The target is a yippee-like protein from Leotiomyceta, a large group of filamentous fungi.

The target sequence is MGLQYPEYLDDHPDVFACNHCKAHFAYLKDIISQNFRGQHGKAFLFHRVANFELSEPTERNMTTGRHIVRDVMCKGCHRTVGWKYDKAYETSEKYKEGKFILEQELLVHIKDPSKFCQQ

The starting design, a 92-residue minibinder, is SNYELRMMEVLEQVFGIFDQMHAMKAQETNPRRKAIMGEILILLSQLIILAAEMDPRYRREMRRIIRRIIRLARQLGARRIVRQARRVLRRV

Predicted complex (target, then binder):
């Protein structure tokens, strides 16, 4: 019912954004791991993401055990860009809970040099 | 910031240990040793959770967890894991 507003991530110089519509998703500093795999290759685990929508949760059997996940879609263009872990059933996998996977090939890295010059 | 860059390095090192421990546990046949490896993996998961917050207020808790990992890794005779965990402790 309310308006959907893109959030601009301008507190740090390195931002990952949608490669299609350029909605800002996450700072580089919020990468937890670069050693994940998505459907189309390398994926990043992020602590937090902005400008997204979530699908309904689904159960997935992954190589690391059962998980409940939601597709993550770009708020700007609605393309699926990754998934969010809602639940990890294996105790050693619980670090994933609440965290986001974004697929590298669906991202573009944006630097904001004006942020460095405004001191 | 320097702290955020340091925690990114810590996370990379911790995931390295995590992956090695998973591989070790997959090959372990002794149930008591396998249980210790499982406990280390749980502690590593807790460490990842805290380090990912990028919050210096968790330093003491992270160090406590790392020391517990070191103690358990010594019980296993896992000398490489002990050395790696000590490096993480020095970085935290």
């Amino acid at each position: 019912m309310g308006l959907q507003y893109p959030e601009y991530l301008d507190d740090h110089p390195d931002v990952f954004a949608c490669n299609h519509c350029k909605a800002h998703f996450a700072y580089l500093k919020d990468i937890i791991s670069q050693n994940f795999r998505g459907q189309h290759g390398k994926a990043f685990l992020f602590h937090r993401v902005a400008n997204f929508e979530l699908s309904e949760p689904t159960e997935r059997n992954m190589t690391t055990g059962r998980h409940i996940v939601r597709d993550v879609m770009c708020k700007g263009c609605h393309r699926t860009v990754g998934w969010k872990y809602d639940k990890a059933y294996e105790t050693s996998e619980k670090y994933k809970e609440g965290k986001f996977i974004l697929e590298q090939e669906l991202l573009v890295h944006i630097k904001d040099p004006s942020k460095f010059c405004q001191q | 910031s320097n702290y955020e860059l340091r925690m990114m390095e810590v996370l990379e090192q911790v995931f390295g240990i995590f992956d090695q421990m998973h591989a070790m546990k997959a090959q372990e046949t002794n149930p008591r040793r396998k249980a210790i490896m499982g406990e280390i993996l749980i502690l590593l998961s807790q460490l990842i959770i805290l380090a990912a917050e990028m919050d210096p207020r968790y330093r003491r808790e992270m160090r406590r967890i790392i020391r517990r990992i070191i103690r358990l890794a010594r019980q296993l005779g896992a000398r490489r894991i002990v050395r790696q965990a000590r490096r993480v402790l020095r970085r935290v």

The site has two main parts: a loop running from the target's Leu28 to Ser33, and a helical stretch from Thr91 to Tyr95. The binder lays its first two helices across both, with its Phe15 spanning the target's Ile32, Ser33 and Tyr95. All structures and outcomes here come from a computer model, and none has been checked by experiment.

## Binder positions 15 and 18

What happens when the binder's Phe15 goes to Val and its Phe18 to Leu? The pair is predicted to diminish binding. Originally, Phe15 bridges both parts of the site and Phe18 rests against the target's Ser92 and Tyr95. With smaller side chains in place of both rings, the model cannot place the binder reliably. Lost hydrophobic surface is a plausible cause, though this mutant cannot tell us which replacement matters.

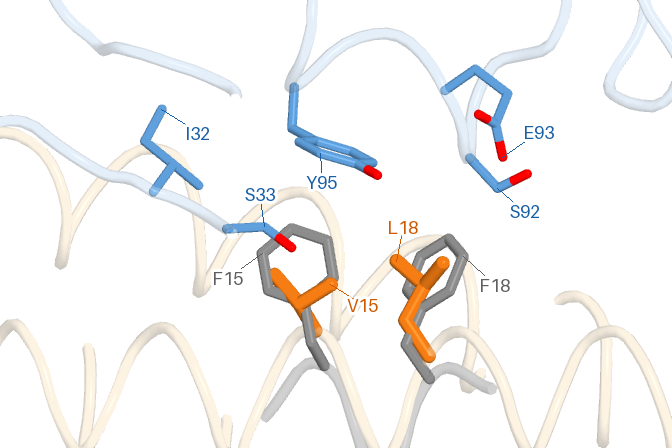
Phe15 to Val and Phe18 to Leu near the target's Ile32, Ser33, Ser92 and Tyr95, with old side chains gray, new ones orange and target residues blue. Dashes in these pictures mark polar contacts in a single prediction; the description keeps to bonds found in a majority of the models.

## Binder position 11

How does Leu11 to Ile fare, on the first helix? Predicted affinity decreases sharply. Leu11 sits against the target's Ile32, while the mutant has no dependable bound structure. The two side chains are the same size, but isoleucine branches next to the backbone, so shape may be the problem. The starting design stays in place.

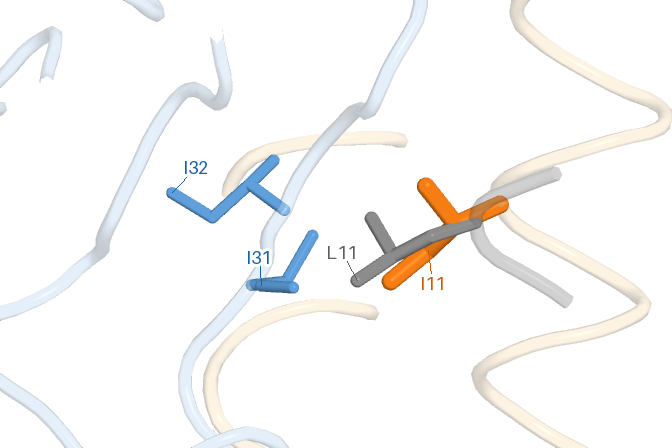
Leu11 to Ile beside the target's Ile31 and Ile32.

## Binder position 22

What about His22 to Lys, farther along that helix? The modelled interaction gets much stronger. Histidine makes a hydrogen bond to the target's Glu93, and lysine turns this into a salt bridge. Its dependable positive charge and flexible reach probably suit the acidic partner better. Elsewhere, the binder's Met8 comes into contact with the target's Lys29. This mutant becomes the best design so far.

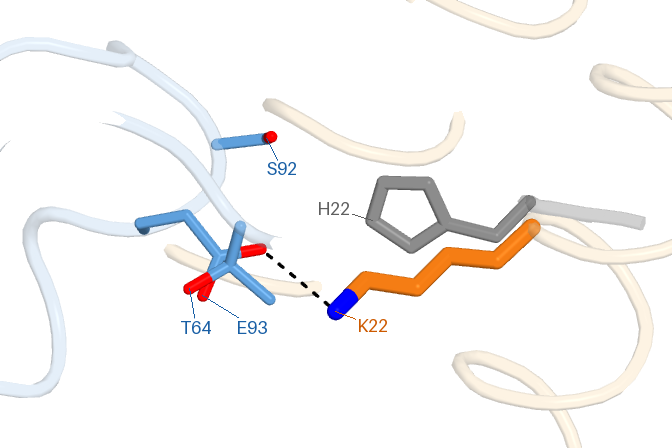
His22 to Lys with the target's Thr64, Ser92 and Glu93.

## Binder position 49

On the second helix, what does Ile49 to Thr do? It is computed to be favorable. Isoleucine presses against the target's Tyr95, whereas the smaller, more polar threonine only grazes it. Less contact is an unusual route to a gain, but threonine may give the tyrosine room to settle among the other binder side chains. Thr49 is carried forward alongside Lys22.

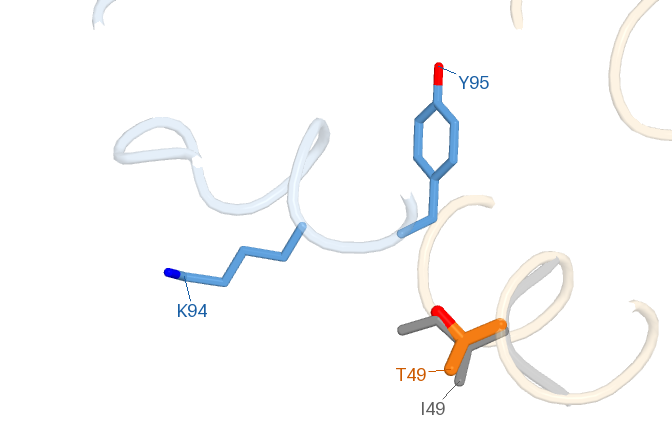
Ile49 to Thr next to the target's Lys94 and Tyr95.

## Binder position 34

Does Lys34 to Arg make a difference? Yes, predicted affinity decreases. Both side chains are positive, and neither keeps a lasting contact with the target from this spot on the second helix. The contacts offer no explanation, and Lys34 stays.

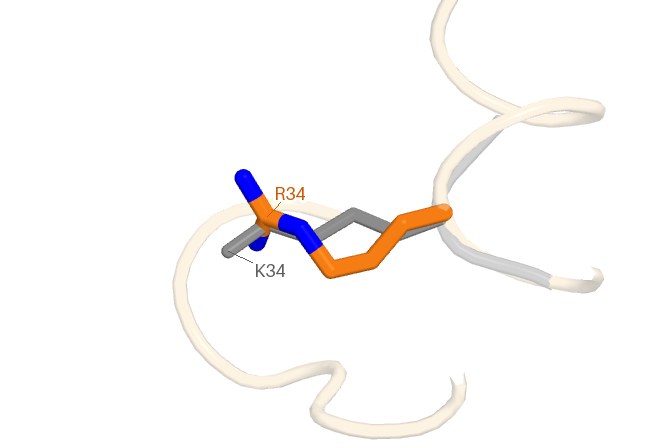
Lys34 to Arg, with no target residue near enough to show.

## Binder position 33

And the reverse swap next door, Arg33 to Lys? Predicted binding is essentially unchanged. The charge is preserved and neither residue engages the target consistently, which fits the result. The best design so far keeps Arg33.

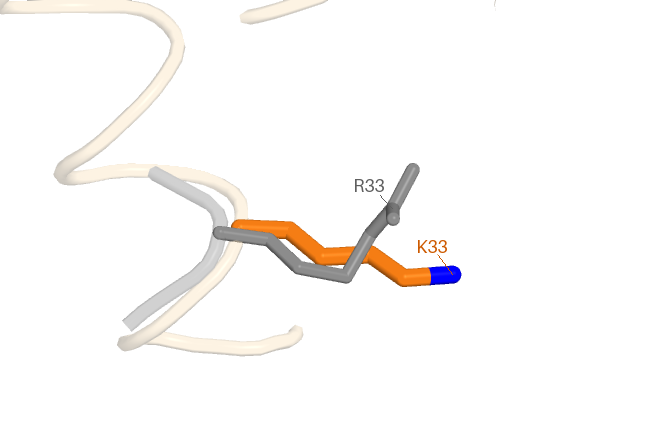
Arg33 to Lys, with no target residue within drawing range.

## Binder position 42

How does the second helix take Ile42 to Tyr? The modelled interaction gets weaker. Isoleucine lies against the target's Thr91 and Ser92. Tyrosine meets the target's Tyr95 instead, and the binder docks differently. The larger ring probably cannot fit where isoleucine does, so Ile42 is retained.

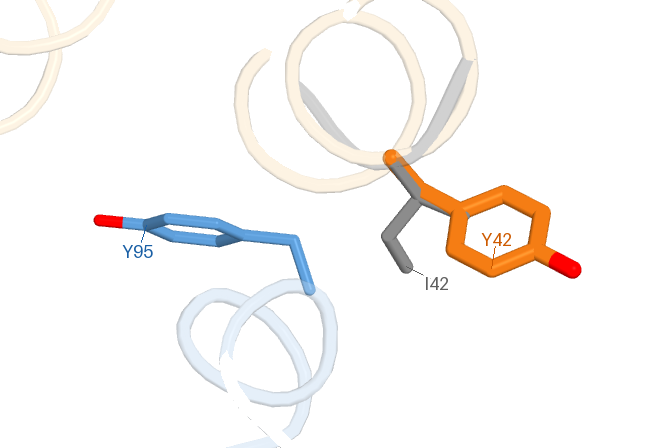
Ile42 to Tyr near the target's Tyr95, with the old binder overlaid on the new pose.

## Binder positions 54 and 75

What comes of combining Met54 to Gln with Gln75 to Glu? Together they are predicted to boost binding. Met54, in the loop after the binder's second helix, only brushes the target's Lys29, while glutamine's amide forms a hydrogen bond to that residue's backbone. Position 75, on the third helix, has no persistent target contact before or after. The new bond is an appealing explanation, but neither replacement is tested alone. Both join the best design so far.

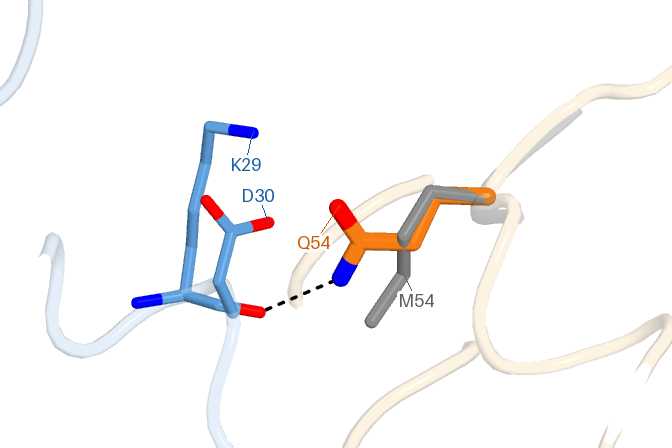
Met54 to Gln beside the target's Lys29 and Asp30.

## Binder position 22, with arginine

What does Lys22 to Arg change? Predicted affinity holds about level. Arginine keeps the salt bridge to the target's Glu93, and the binder's Phe18 regains a contact with the target's Ser92 that had lapsed since the start. Either long, positive side chain seems to serve, and Lys22 remains.

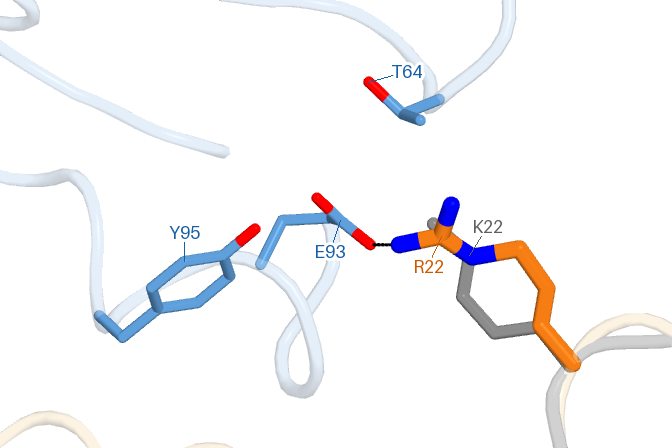
Lys22 to Arg among the target's Thr64, Glu93 and Tyr95.

## Binder position 11, with alanine

Where does Leu11 to Ala lead? The replacement is computed to be unfavorable. Alanine's methyl group hardly reaches the target's Ile32, which leucine covers. The binder's Phe18 again picks up the target's Ser92, evidently without making up the difference. Taken with the isoleucine mutant, this suggests that both reach and shape matter here, and Leu11 is kept.

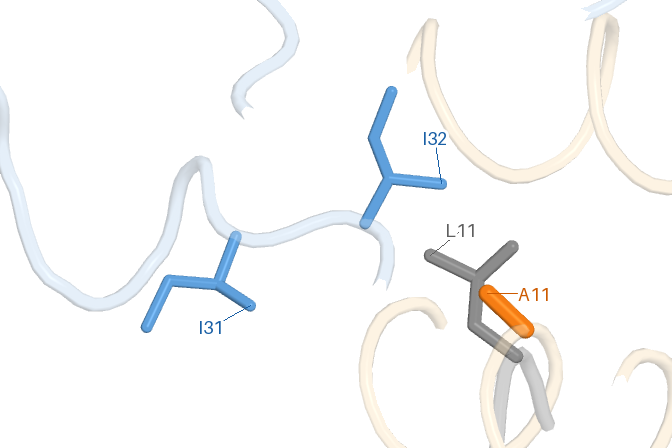
Leu11 to Ala facing the target's Ile31 and Ile32.

## Binder position 18

What does Phe18 to Leu do by itself? It is computed to be roughly neutral. Leucine rests on the target's Tyr95 as phenylalanine does, so an aromatic ring seems optional. That points toward Phe15 to Val as the trouble in the first mutant, although the surrounding design has changed since then. Phe18 stays.

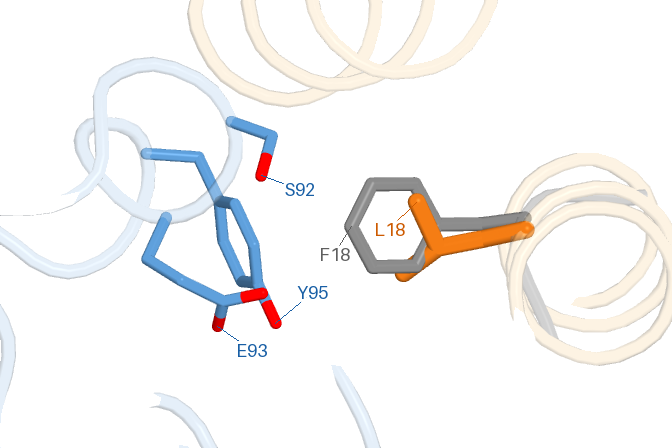
Phe18 to Leu near the target's Ser92, Glu93 and Tyr95.

## Binder positions 8 and 22

How does the first helix respond to Met8 to Phe plus Lys22 to Tyr? The combination is predicted to diminish binding greatly. In the best design so far, Met8 leans on the target's Leu28 and Lys29, and Lys22 pairs with its Glu93. The mutant yields no trustworthy binding arrangement. Tyrosine lacks the charge for a salt bridge, and phenylalanine is bulkier and stiffer than methionine. Either could be responsible, and neither is adopted.

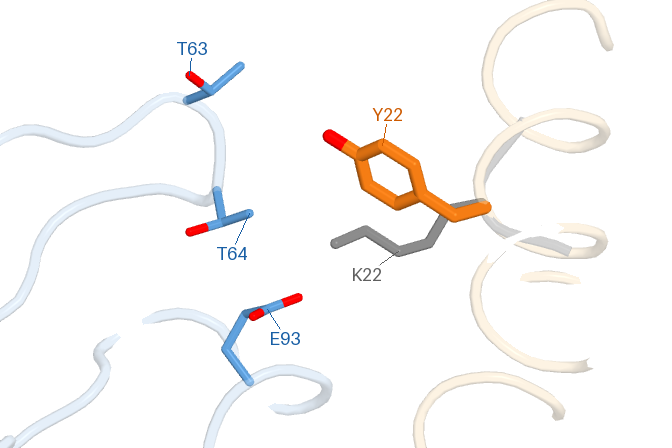
Lys22 to Tyr near the target's Thr63, Thr64 and Glu93, with the mutant overlaid on the earlier design's pose.

## Binder position 54

What follows from Gln54 to Asp in the binder's loop? The modelled interaction gets weaker. The hydrogen bond to the backbone of the target's Lys29 disappears, and aspartate finds no regular partner. The binder's Glu4 also loses a salt bridge to Lys29, and its Met8 loses touch with Leu28 and Lys29. Aspartate is shorter and cannot donate a hydrogen bond, and its charge may be unwelcome near the target's Asp30. Gln54, which appears to steady this end of the interface, is retained.

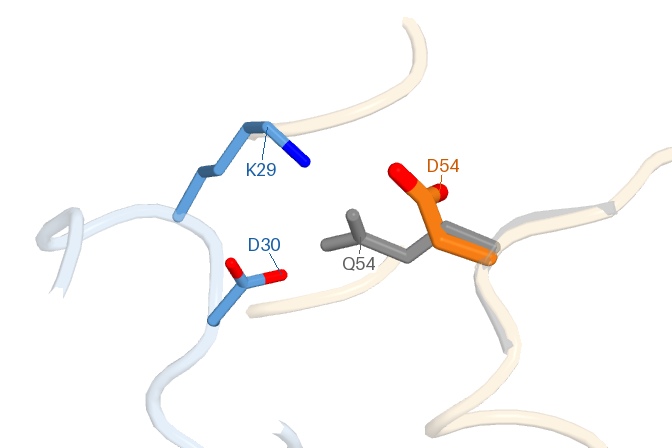
Gln54 to Asp next to the target's Lys29 and Asp30.

## Binder position 49, with tryptophan

What is the effect of Thr49 to Trp? Predicted affinity decreases steeply. Tryptophan lies against the target's Tyr95, where threonine makes only glancing contact. The predictions now order this position by size, with threonine ahead of isoleucine and tryptophan well behind threonine. Bulk here probably crowds the interface, and Thr49 stays.

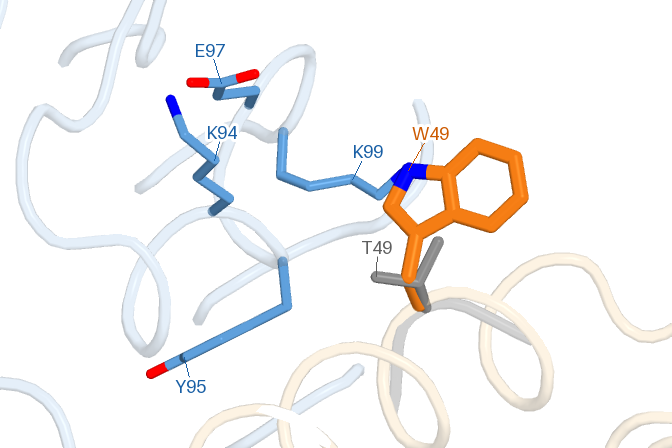
Thr49 to Trp amid the target's Lys94, Tyr95, Glu97 and Lys99.

## Binder position 52

How does Ala52 to Val play out near the end of the second helix? It is predicted to diminish binding. Valine keeps alanine's contact with the target's Ile32 and also reaches its His47, but the binder's Leu11 comes away from Ile32. The extra bulk may wedge the two surfaces apart. Ala52 is kept.

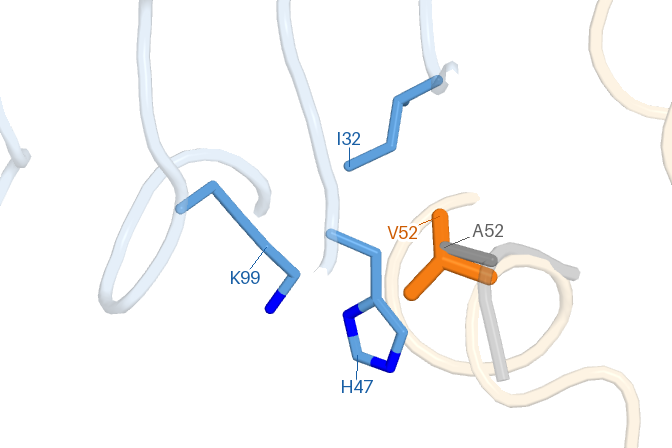
Ala52 to Val with the target's Ile32, His47 and Lys99.

## Binder positions 4 and 52

What happens with Glu4 to Asp and Ala52 to Lys together? The pair is computed to be strongly unfavorable. Beforehand, Glu4 lies along the target's Lys29 and forms a salt bridge with it, while Ala52 tucks against the target's Ile32. Afterward, the binder's placement is too uncertain to read contacts from. Aspartate may fall short of Lys29, and lysine brings length and charge to a spot where even valine seems too big. Their separate effects are unknown, and both are left behind.

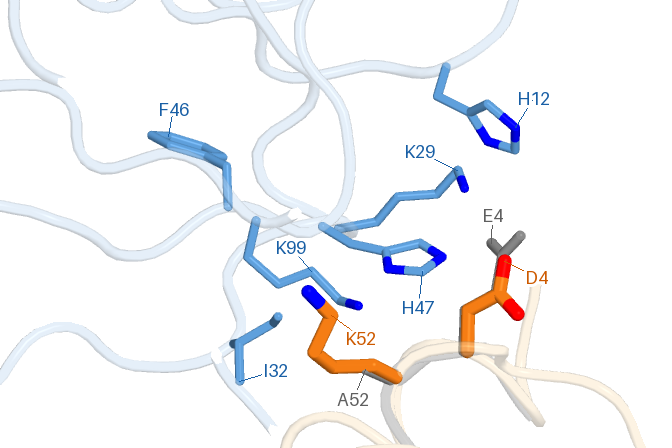
Ala52 to Lys and Glu4 to Asp near the target's Lys29, Ile32, His47 and Lys99, with the mutant overlaid on the earlier design's pose.

## What this target wants

The best design overall carries His22 to Lys, Ile49 to Thr, Met54 to Gln and Gln75 to Glu. Its predicted affinity is far above that of the start, and the model places its interface with confidence.

Its sequence is SNYELRMMEVLEQVFGIFDQMKAMKAQETNPRRKAIMGEILILLSQLITLAAEQDPRYRREMRRIIRRIIRLARELGARRIVRQARRVLRRV

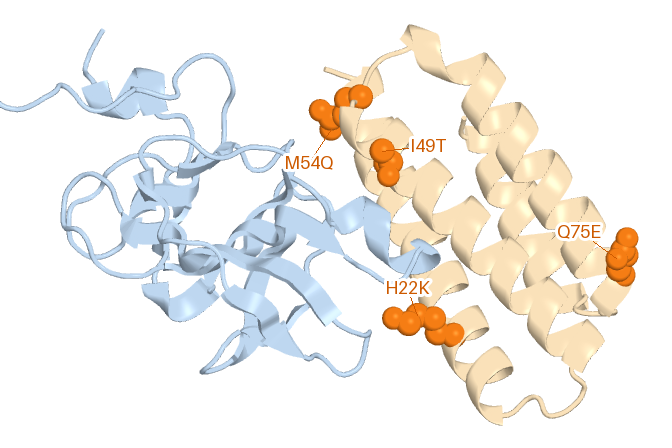
The final complex, with the target pale blue, the binder pale orange and the side chains that differ from the start as orange spheres.

The predictions favor a closely fitted hydrophobic center. Around the target's Ile32, that means leucine at binder position 11 and a small alanine at 52, with Phe15 reaching across to the target's Tyr95. Against Tyr95, binder position 18 accepts phenylalanine or leucine, while 49 does best with the compact threonine. The binder's Ile42 covers the target's Thr91 and Ser92. Its Ser45, which hydrogen bonds to the backbone of the target's Ser92 and Tyr95, and its Ile48, which rests on Tyr95, are never varied, so their preferences remain open.

At the edges, the predictions favor matched polar partners. The target's Glu93 calls for lysine or arginine at binder position 22. Its Lys29 is met by a backbone hydrogen bond from the binder's Gln54, a salt bridge from Glu4 and the side chain of Met8, though the last two are only changed in double mutants.

The predictions argue against extra bulk at binder positions 42, 49 and 52, isoleucine or alanine at 11, aspartate at 54 and, tentatively, shrinking Phe15. On this surface, a side chain that fits the available space tends to be favored over one that simply touches more of the target.